The target is an IrrE N-terminal-like domain-containing protein from Bacillota.

Target sequence: MFKYTLAATLDEMDREGITVAECPLRSMRCLSLQNGRIVGINTARFDSSAEVRTALIHEDGHFASGAFYLPYSPYQLKAQAEYRADKAAVLKHIPYPELAARLRRGDTLADAAEYFCVTEDFLRKAYALYRDMGYSFGAEEKA

Starting minibinder sequence: FDFNENYEPILLDKIILVDGDDVIVVEIHHTREKASGIEFIVVNFAYYHNGELRRAIYALLPADASEELLEETVLIGVTALERYIERLRQ

Predicted complex (target, then binder):
Amino acid sequence: MFKYTLAATLDEMDREGITVAECPLRSMRCLSLQNGRIVGINTARFDSSAEVRTALIHEDGHFASGAFYLPYSPYQLKAQAEYRADKAAVLKHIPYPELAARLRRGDTLADAAEYFCVTEDFLRKAYALYRDMGYSFGAEEKA
Amino acid sequence: FDFNENYEPILLDKIILVDGDDVIVVEIHHTREKASGIEFIVVNFAYYHNGELRRAIYALLPADASEELLEETVLIGVTALERYIERLRQ
């Protein structure tokens, strides 16, 4: 019944050789060490499993795409890397066919976010990204 | 991290954590890339078992990284290596 869960994501990341380390971080909630495929996270500082999962799949996007930057990289390179990471995360964790089917049956973006176990903000980002790539979510809405 | 001829590293701190035959070494360097003059911090993590290097990782941080960012970066890397060691013992 619940295809998209935090537990399943943790199992998948472990199988992919990504170490998710629970740490009592004080200044941040989540930080990854890209060279070692390590995500440090303080789950106590998050408000929901959807928020935790969203943070983890974003970091997985960096690992999956190889889109990373150096501390001294120019702003444009950093922005490009973040975009590529989010794109990889969306393509992998919010598949277009499933999102489209949900929206066509009348789900709101909030309903879809709940199904995919991500924040509404991230689901809206996924929707926008698919639209930018030329995907359609309703045949009756095509121009 | 490969400190080759293009870099000028200066060791800022070294932390050694020993648990029997398992040793974690953390080295923090401030470094400059010679060609560009760009400066940054490298945090190197090395796990040794009976003196043999088994795993090495690193993190790159801004040259002006806060003490708190450094401490949390070290905590993440050490925690991850401790998890790696625990899995090998099983």
């Amino acid at each position: 019944m619940f295809k998209y869960t935090l537990a399943a994501t943790l199992d998948e990341m472990d199988r992919e050789g990504i170490t998710v380390a629970e740490c009592p971080l004080r200044s941040m909630r989540c930080l990854s060490l890209q060279n070692g495929r390590i995500v440090g996270i303080n789950t106590a500082r998050f408000d929901s499993s959807a928020e935790v999962r969203t943070a983890l799949i974003h970091e997985d996007g960096h690992f999956a795409s190889g889109a990373f930057y150096l501390p001294y990289s120019p702003y444009q390179l950093k922005a490009q890397a973040e975009y590529r990471a989010d794109k990889a995360a969306v393509l992998k964790h919010i598949p277009y066919p499933e999102l489209a089917a949900r929206l066509r049956r009348g789900d709101t973006l909030a309903d879809a976010a709940e199904y995919f176990c991500v924040t509404e903000d991230f689901l809206r980002k996924a929707y926008a990204l698919y639209r930018d790539m030329g995907y359609s979510f309703g045949a009756e809405e095509k121009a | 991290f490969d400190f080759n001829e293009n870099y000028e590293p200066i060791l800022l701190d070294k932390i050694i954590l020993v648990d029997g035959d398992d040793v974690i070494v953390v080295e923090i360097h401030h470094t400059r890339e010679k060609a560009s003059g760009i400066e940054f911090i490298v945090v190197n993590f090395a796990y040794y078992h009976n003196g043999e290097l088994r795993r090495a990782i690193y993190a790159l941080l801004p040259a002006d990284a806060s003490e708190e960012l450094l401490e949390e970066t070290v905590l993440i890397g050490v925690t991850a290596l401790e998890r790696y060691i625990e899995r090998l013992r099983q």

All structures and binding outcomes here are computed predictions, with no measurements behind them.

## Trial 1: R55->N and R87->H

Q: Does a binder with R55->N and R87->H show enhanced predicted affinity over the starting design, which is the first reference?

A: No, diminished. Binder R55, on strand 4, hydrogen-bonds to the backbone of target G36, and binder R87, on the helix, forms a salt bridge with target D14. Neither replacement holds a steady contact, probably for lack of arginine's reach and charge. The cost of each loss cannot be separated, and the reference stays.

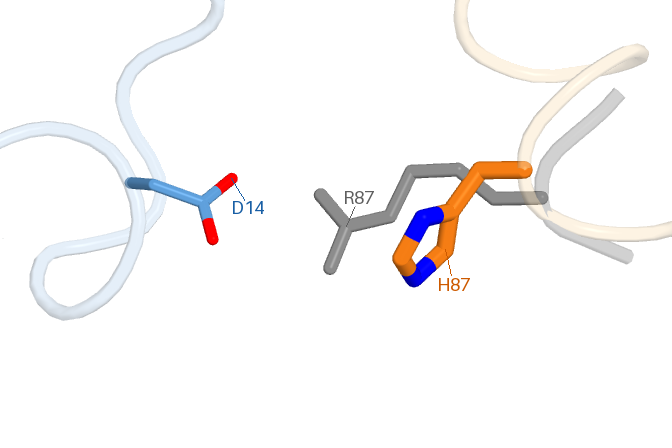
Binder R87->H beside target D14, with the old side chain gray, the new one orange and the target residue blue. Only one of the repeated predictions is pictured each time, with dashes for its possible hydrogen bonds; a bond that most other predictions lack is treated as absent in the text.

## Trial 2: I38->M

Q: Is the binder substitution I38->M predicted to be harmful or helpful to the complex?

A: Neither; roughly neutral. At this strand 3 position, methionine rests against target Y72 as isoleucine does, so either hydrophobic side chain seems adequate. A new hydrogen bond from binder E33 to that tyrosine brings no evident benefit. The reference keeps I38.

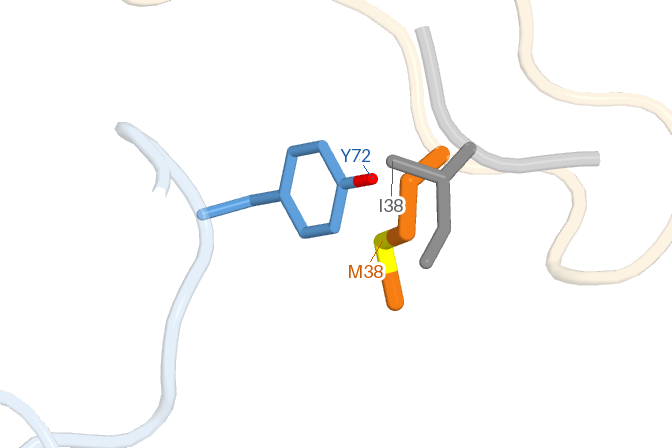
Binder I38->M beside target Y72.

## Trial 3: E72->D

Q: Say the binder receives E72->D. Gain, loss, or no real change in predicted binding?

A: A large gain. From the binder's helix, both acids pack against target L25 and hydrogen-bond to the backbone of target R26 and S27 and to the S27 side chain. Aspartate merely drops the packing against S27, so the contacts do not explain the gain. Its shorter, less flexible side chain may hold the carboxylate against this target loop at lower cost. This variant becomes the reference.

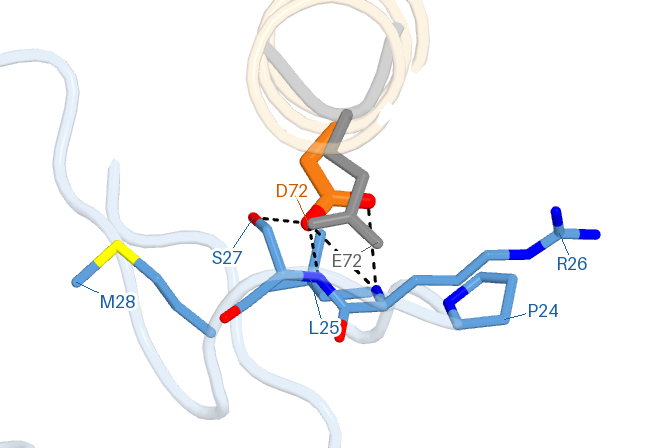
Binder E72->D with target P24, L25, R26, S27 and M28.

## Trial 4: P62->A and R83->M

Q: Classify the effect of binder P62->A with R83->M on computed affinity: enhancing, neutral, or detrimental?

A: Enhancing. On the binder's helix, position 83 trades a hydrogen bond to the backbone of target V20 for packing against target T19 and A21, whose methyl groups plausibly suit methionine. In a binder loop, A62 only grazes target P71, against which the proline packs. Neither substitution can be credited alone, and both enter the reference.

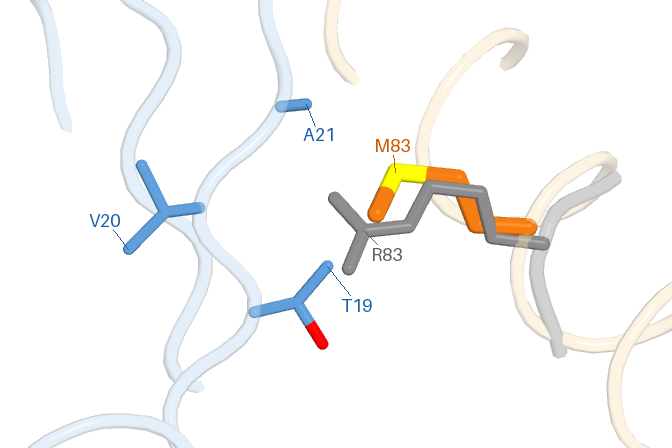
Binder R83->M with target T19, V20 and A21.

## Trial 5: E68->Y and L69->F

Q: Does the binder carrying E68->Y and L69->F show enhanced modelled affinity over the reference?

A: No, greatly diminished. On the binder's helix, Y68 lies against target R26 and S27 but lacks glutamate's salt bridge to R26. Binder F69 presses on target M28 and L31, whereas leucine only brushes S27 and L31. Packing increases, so the lost charge pair or crowding by two rings may be responsible. Neither substitution is kept.

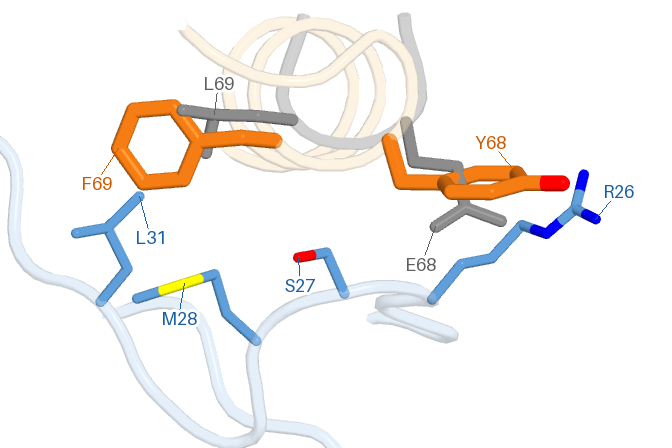
Binder E68->Y and L69->F with target R26, S27, M28 and L31.

## Trial 6: I76->T

Q: Is binder I76->T expected to harm or help the complex?

A: Neither; roughly neutral. This helix position faces target L25, L31, L33 and G40, and threonine retains all but L25. Nearby, binder D72 loses its hydrogen bond to the target S27 side chain but packs more against that loop. Threonine's branched shape may stand in for isoleucine despite its polar hydroxyl. The reference is unchanged.

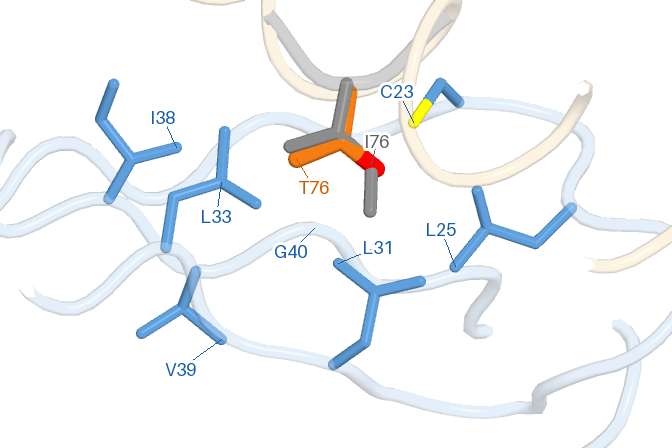
Binder I76->T among target residues including L25, L31, L33 and G40.

## Trial 7: A62->F and E68->N

Q: Suppose A62->F and E68->N go into the binder. Is the prediction a gain, a loss, or no real change in binding?

A: A loss. Binder F62 restores loop packing against target P71, but on the helix, uncharged N68 gives up the salt bridge to target R26 and only skims R26 and S27. Binder D72 also shifts a hydrogen bond from target S27 to the M28 backbone. The missing salt bridge is a likely factor here as in trial 5, though neither trial isolates it. The reference stands.

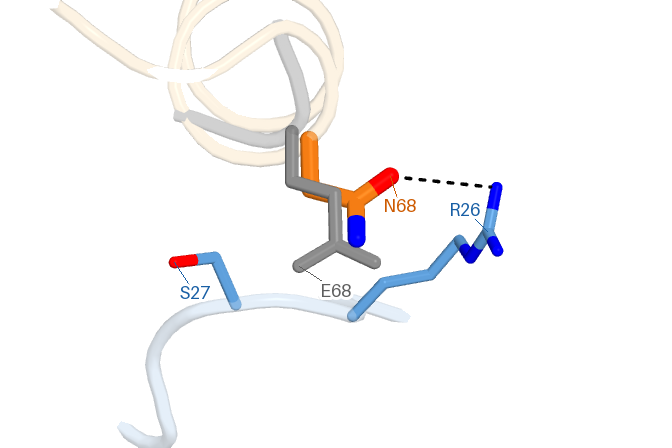
Binder E68->N with target R26 and S27.

## Trial 8: F40->R

Q: How does binder F40->R affect predicted affinity: is it enhancing, neutral, or detrimental?

A: Detrimental. On strand 3, arginine keeps phenylalanine's packing against target Y72 and adds a hydrogen bond to it, but binder L60 loses contact with target P71. The proline and tyrosine rings of this target loop may be better served by a nonpolar neighbour than a charged one. The reference keeps F40.

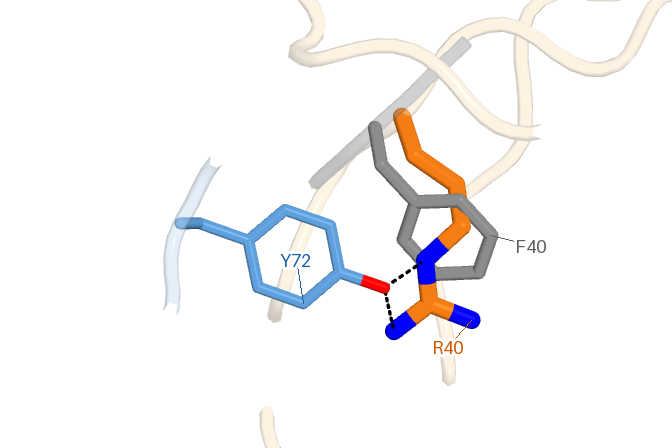
Binder F40->R beside target Y72.

## Trial 9: L69->T

Q: Does the L69->T binder show enhanced computed affinity over the reference?

A: No, diminished. Leucine at this helix position lightly touches target S27 and L31, while threonine hydrogen-bonds to S27. Binder D72 loses its own bond to that side chain and gains one to the backbone of target M28. The new hydroxyl may compete with D72, or leucine's nonpolar bulk may be missed. The substitution is dropped.

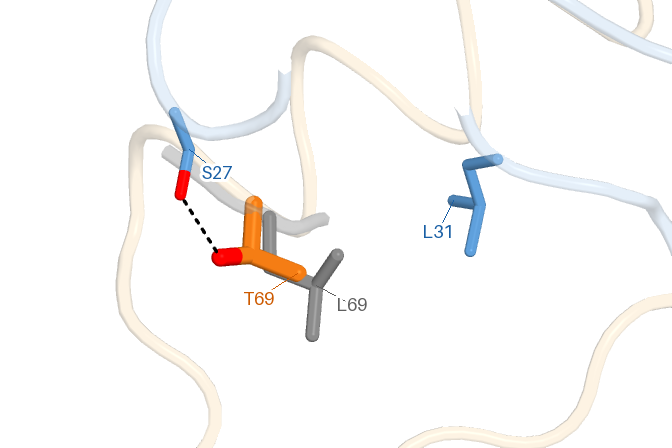
Binder L69->T with target S27 and L31.

## Trial 10: I38->L and D72->W

Q: Are binder I38->L and D72->W together harmful or helpful to the modelled complex?

A: Very harmful. Binder L38 preserves the packing against target Y72. Binder W72 lies against target C23, P24 and L25 but makes none of aspartate's hydrogen bonds to R26 and S27. Binder E68 picks up the backbone bonds, while binder R55 loses its bond to target G36. Replacing a small acid with a bulky ring is the likelier cause, although it is not tested alone. The reference stays.

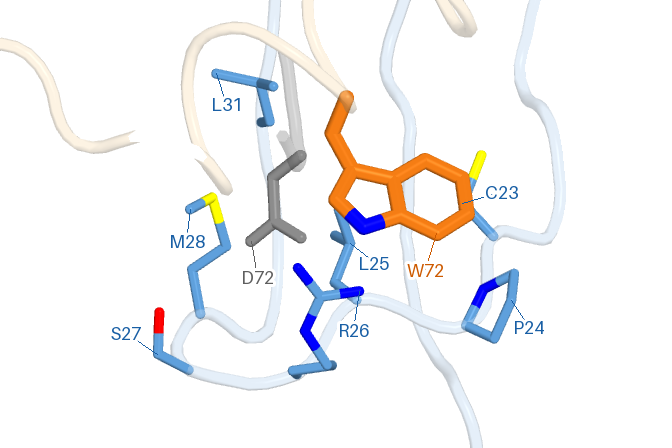
Binder D72->W with target C23 through M28 and L31.

## Trial 11: K34->V and L69->K

Q: Say the binder takes on K34->V and L69->K. Gain, loss, or no real change in expected binding?

A: Loss. Binder loop position 34 has no lasting target contact with either residue. Binder K69, much like leucine, only brushes target S27 and L31, along with M28. Elsewhere, binder T79 leaves target C23 and binder L60 gains a backbone hydrogen bond to target Q34. The contacts give no clear cause, though a charge may sit poorly beside nonpolar M28 and L31. Neither substitution carries forward.

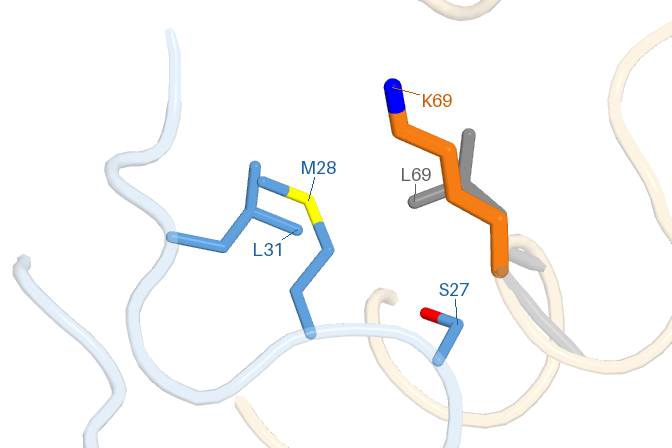
Binder L69->K with target S27, M28 and L31.

## Trial 12: I76->V

Q: Classify the predicted effect of binder I76->V on affinity: enhancing, neutral, or detrimental?

A: Neutral. Like threonine, valine loses target L25 while staying against L31, L33 and G40. The two results suggest that a smaller branched side chain suffices at this helix position. The reference retains I76.

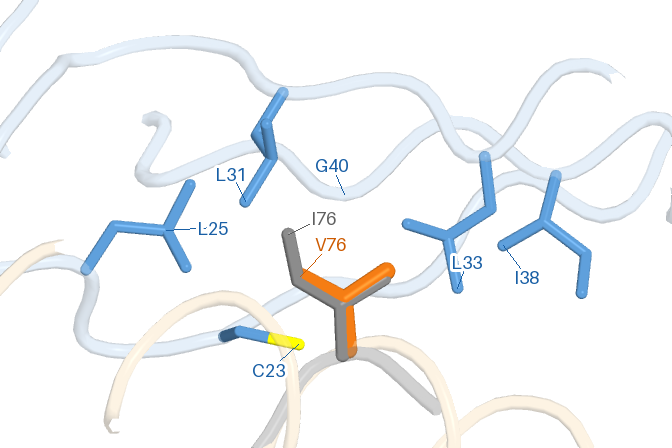
Binder I76->V among target residues including L25, L31, L33 and G40.

## Trial 13: A56->Y

Q: Is the A56->Y binder predicted to have enhanced affinity over the reference?

A: No, comparable. Both alanine and tyrosine at this strand 4 position make only marginal contact with target N35. The added ring probably points away from the target, and the reference is unchanged.

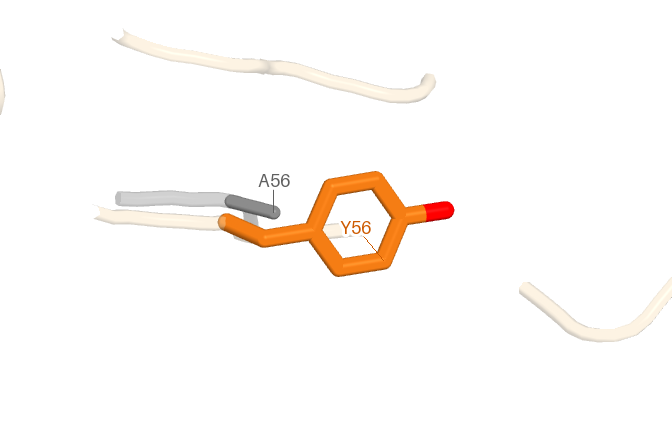
Binder A56->Y, with no target residue near enough to be drawn.

## Trial 14: E82->K

Q: Is binder E82->K harmful or helpful to the predicted complex?

A: Neither; roughly neutral. This helix position has no persistent target contact before or after, which probably explains why reversing its charge matters so little. The reference keeps E82.

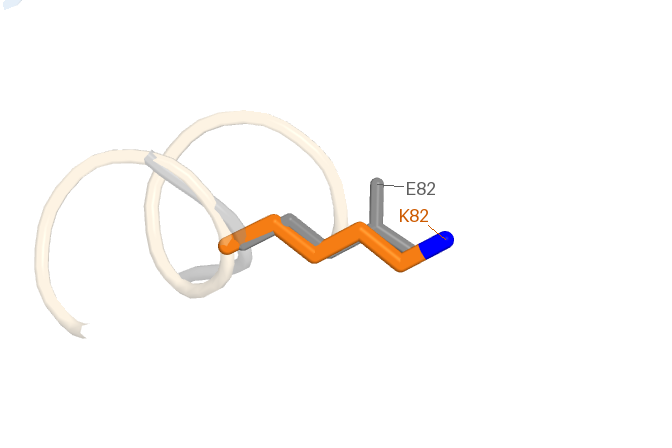
Binder E82->K, with no target residue close enough to appear.

## Trial 15: I57->F

Q: Suppose the binder acquires I57->F. Gain, loss, or no real change in computed binding?

A: Gain. On strand 4, isoleucine packs only against target I38, whereas phenylalanine also reaches target N35 and G36. The broad ring seems to cover more surface, perhaps helped by glycine having no side chain in the way. F57 joins the reference.

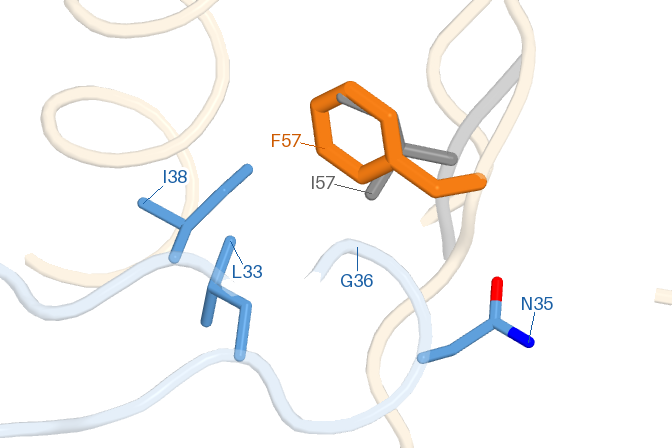
Binder I57->F with target L33, N35, G36 and I38.

## Trial 16: I38->H and A80->H

Q: Are binder I38->H and A80->H together enhancing, neutral, or detrimental for modelled affinity?

A: Detrimental. Binder H38 still rests against target Y72. On the helix, binder H80 keeps alanine's contact with target I38 and adds packing and a hydrogen bond to target T19. These extra contacts do not explain the decline. A polar ring may fit poorly in alanine's space, but either substitution could be responsible, and neither is kept.

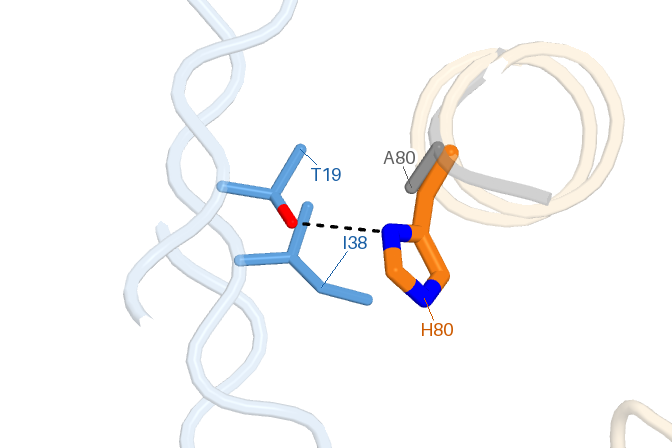
Binder A80->H with target T19 and I38.

## The resulting design

The best design carries I57->F, P62->A, E72->D and R83->M. It is predicted to bind far better than the start, and its interface is modelled with confidence.

Final sequence: FDFNENYEPILLDKIILVDGDDVIVVEIHHTREKASGIEFIVVNFAYYHNGELRRAFYALLAADASEELLEDTVLIGVTALEMYIERLRQ

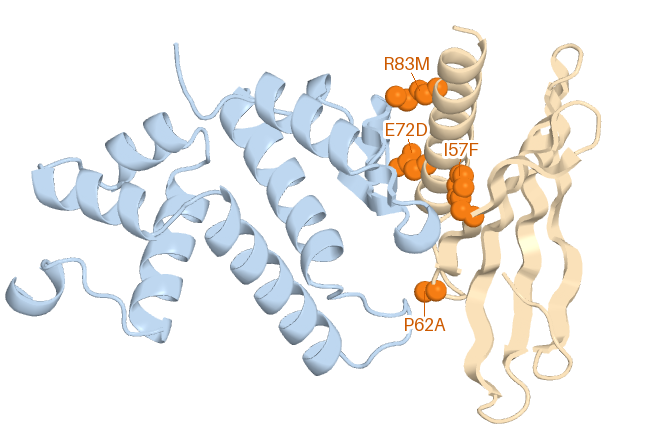
The final complex, with the target pale blue, the binder pale orange and the side chains that differ from the start as orange spheres.

## What this target wants from a binder

At the target's L25 to S27 loop, the predictions favor a short acid at binder position 72, with aspartate well ahead of glutamate. Binder E68 and E71 pair with target R26, and leucine fares best of the residues tried at 69. Further along the binder's helix, L75, I76, T79, A80 and M83 cover a largely nonpolar surface, and R87 pairs with target D14. Position 76 tolerates valine or threonine, while the support for M83 comes only in combination with A62.

On the binder's strands, the predictions favor phenylalanine at 57, against target N35, G36 and I38, and hydrophobic side chains at 38 and 40, beside target Y72. Binder R55 and the Y58 backbone supply hydrogen bonds.

The predictions argue against arginine at binder position 40 and threonine at 69, even though each makes a new hydrogen bond. With less certainty, because the substitutions come in pairs, they also disfavor a bulky ring at 72, histidine at 80, lysine or phenylalanine at 69, and removing the acid at 68 or the arginines at 55 and 87.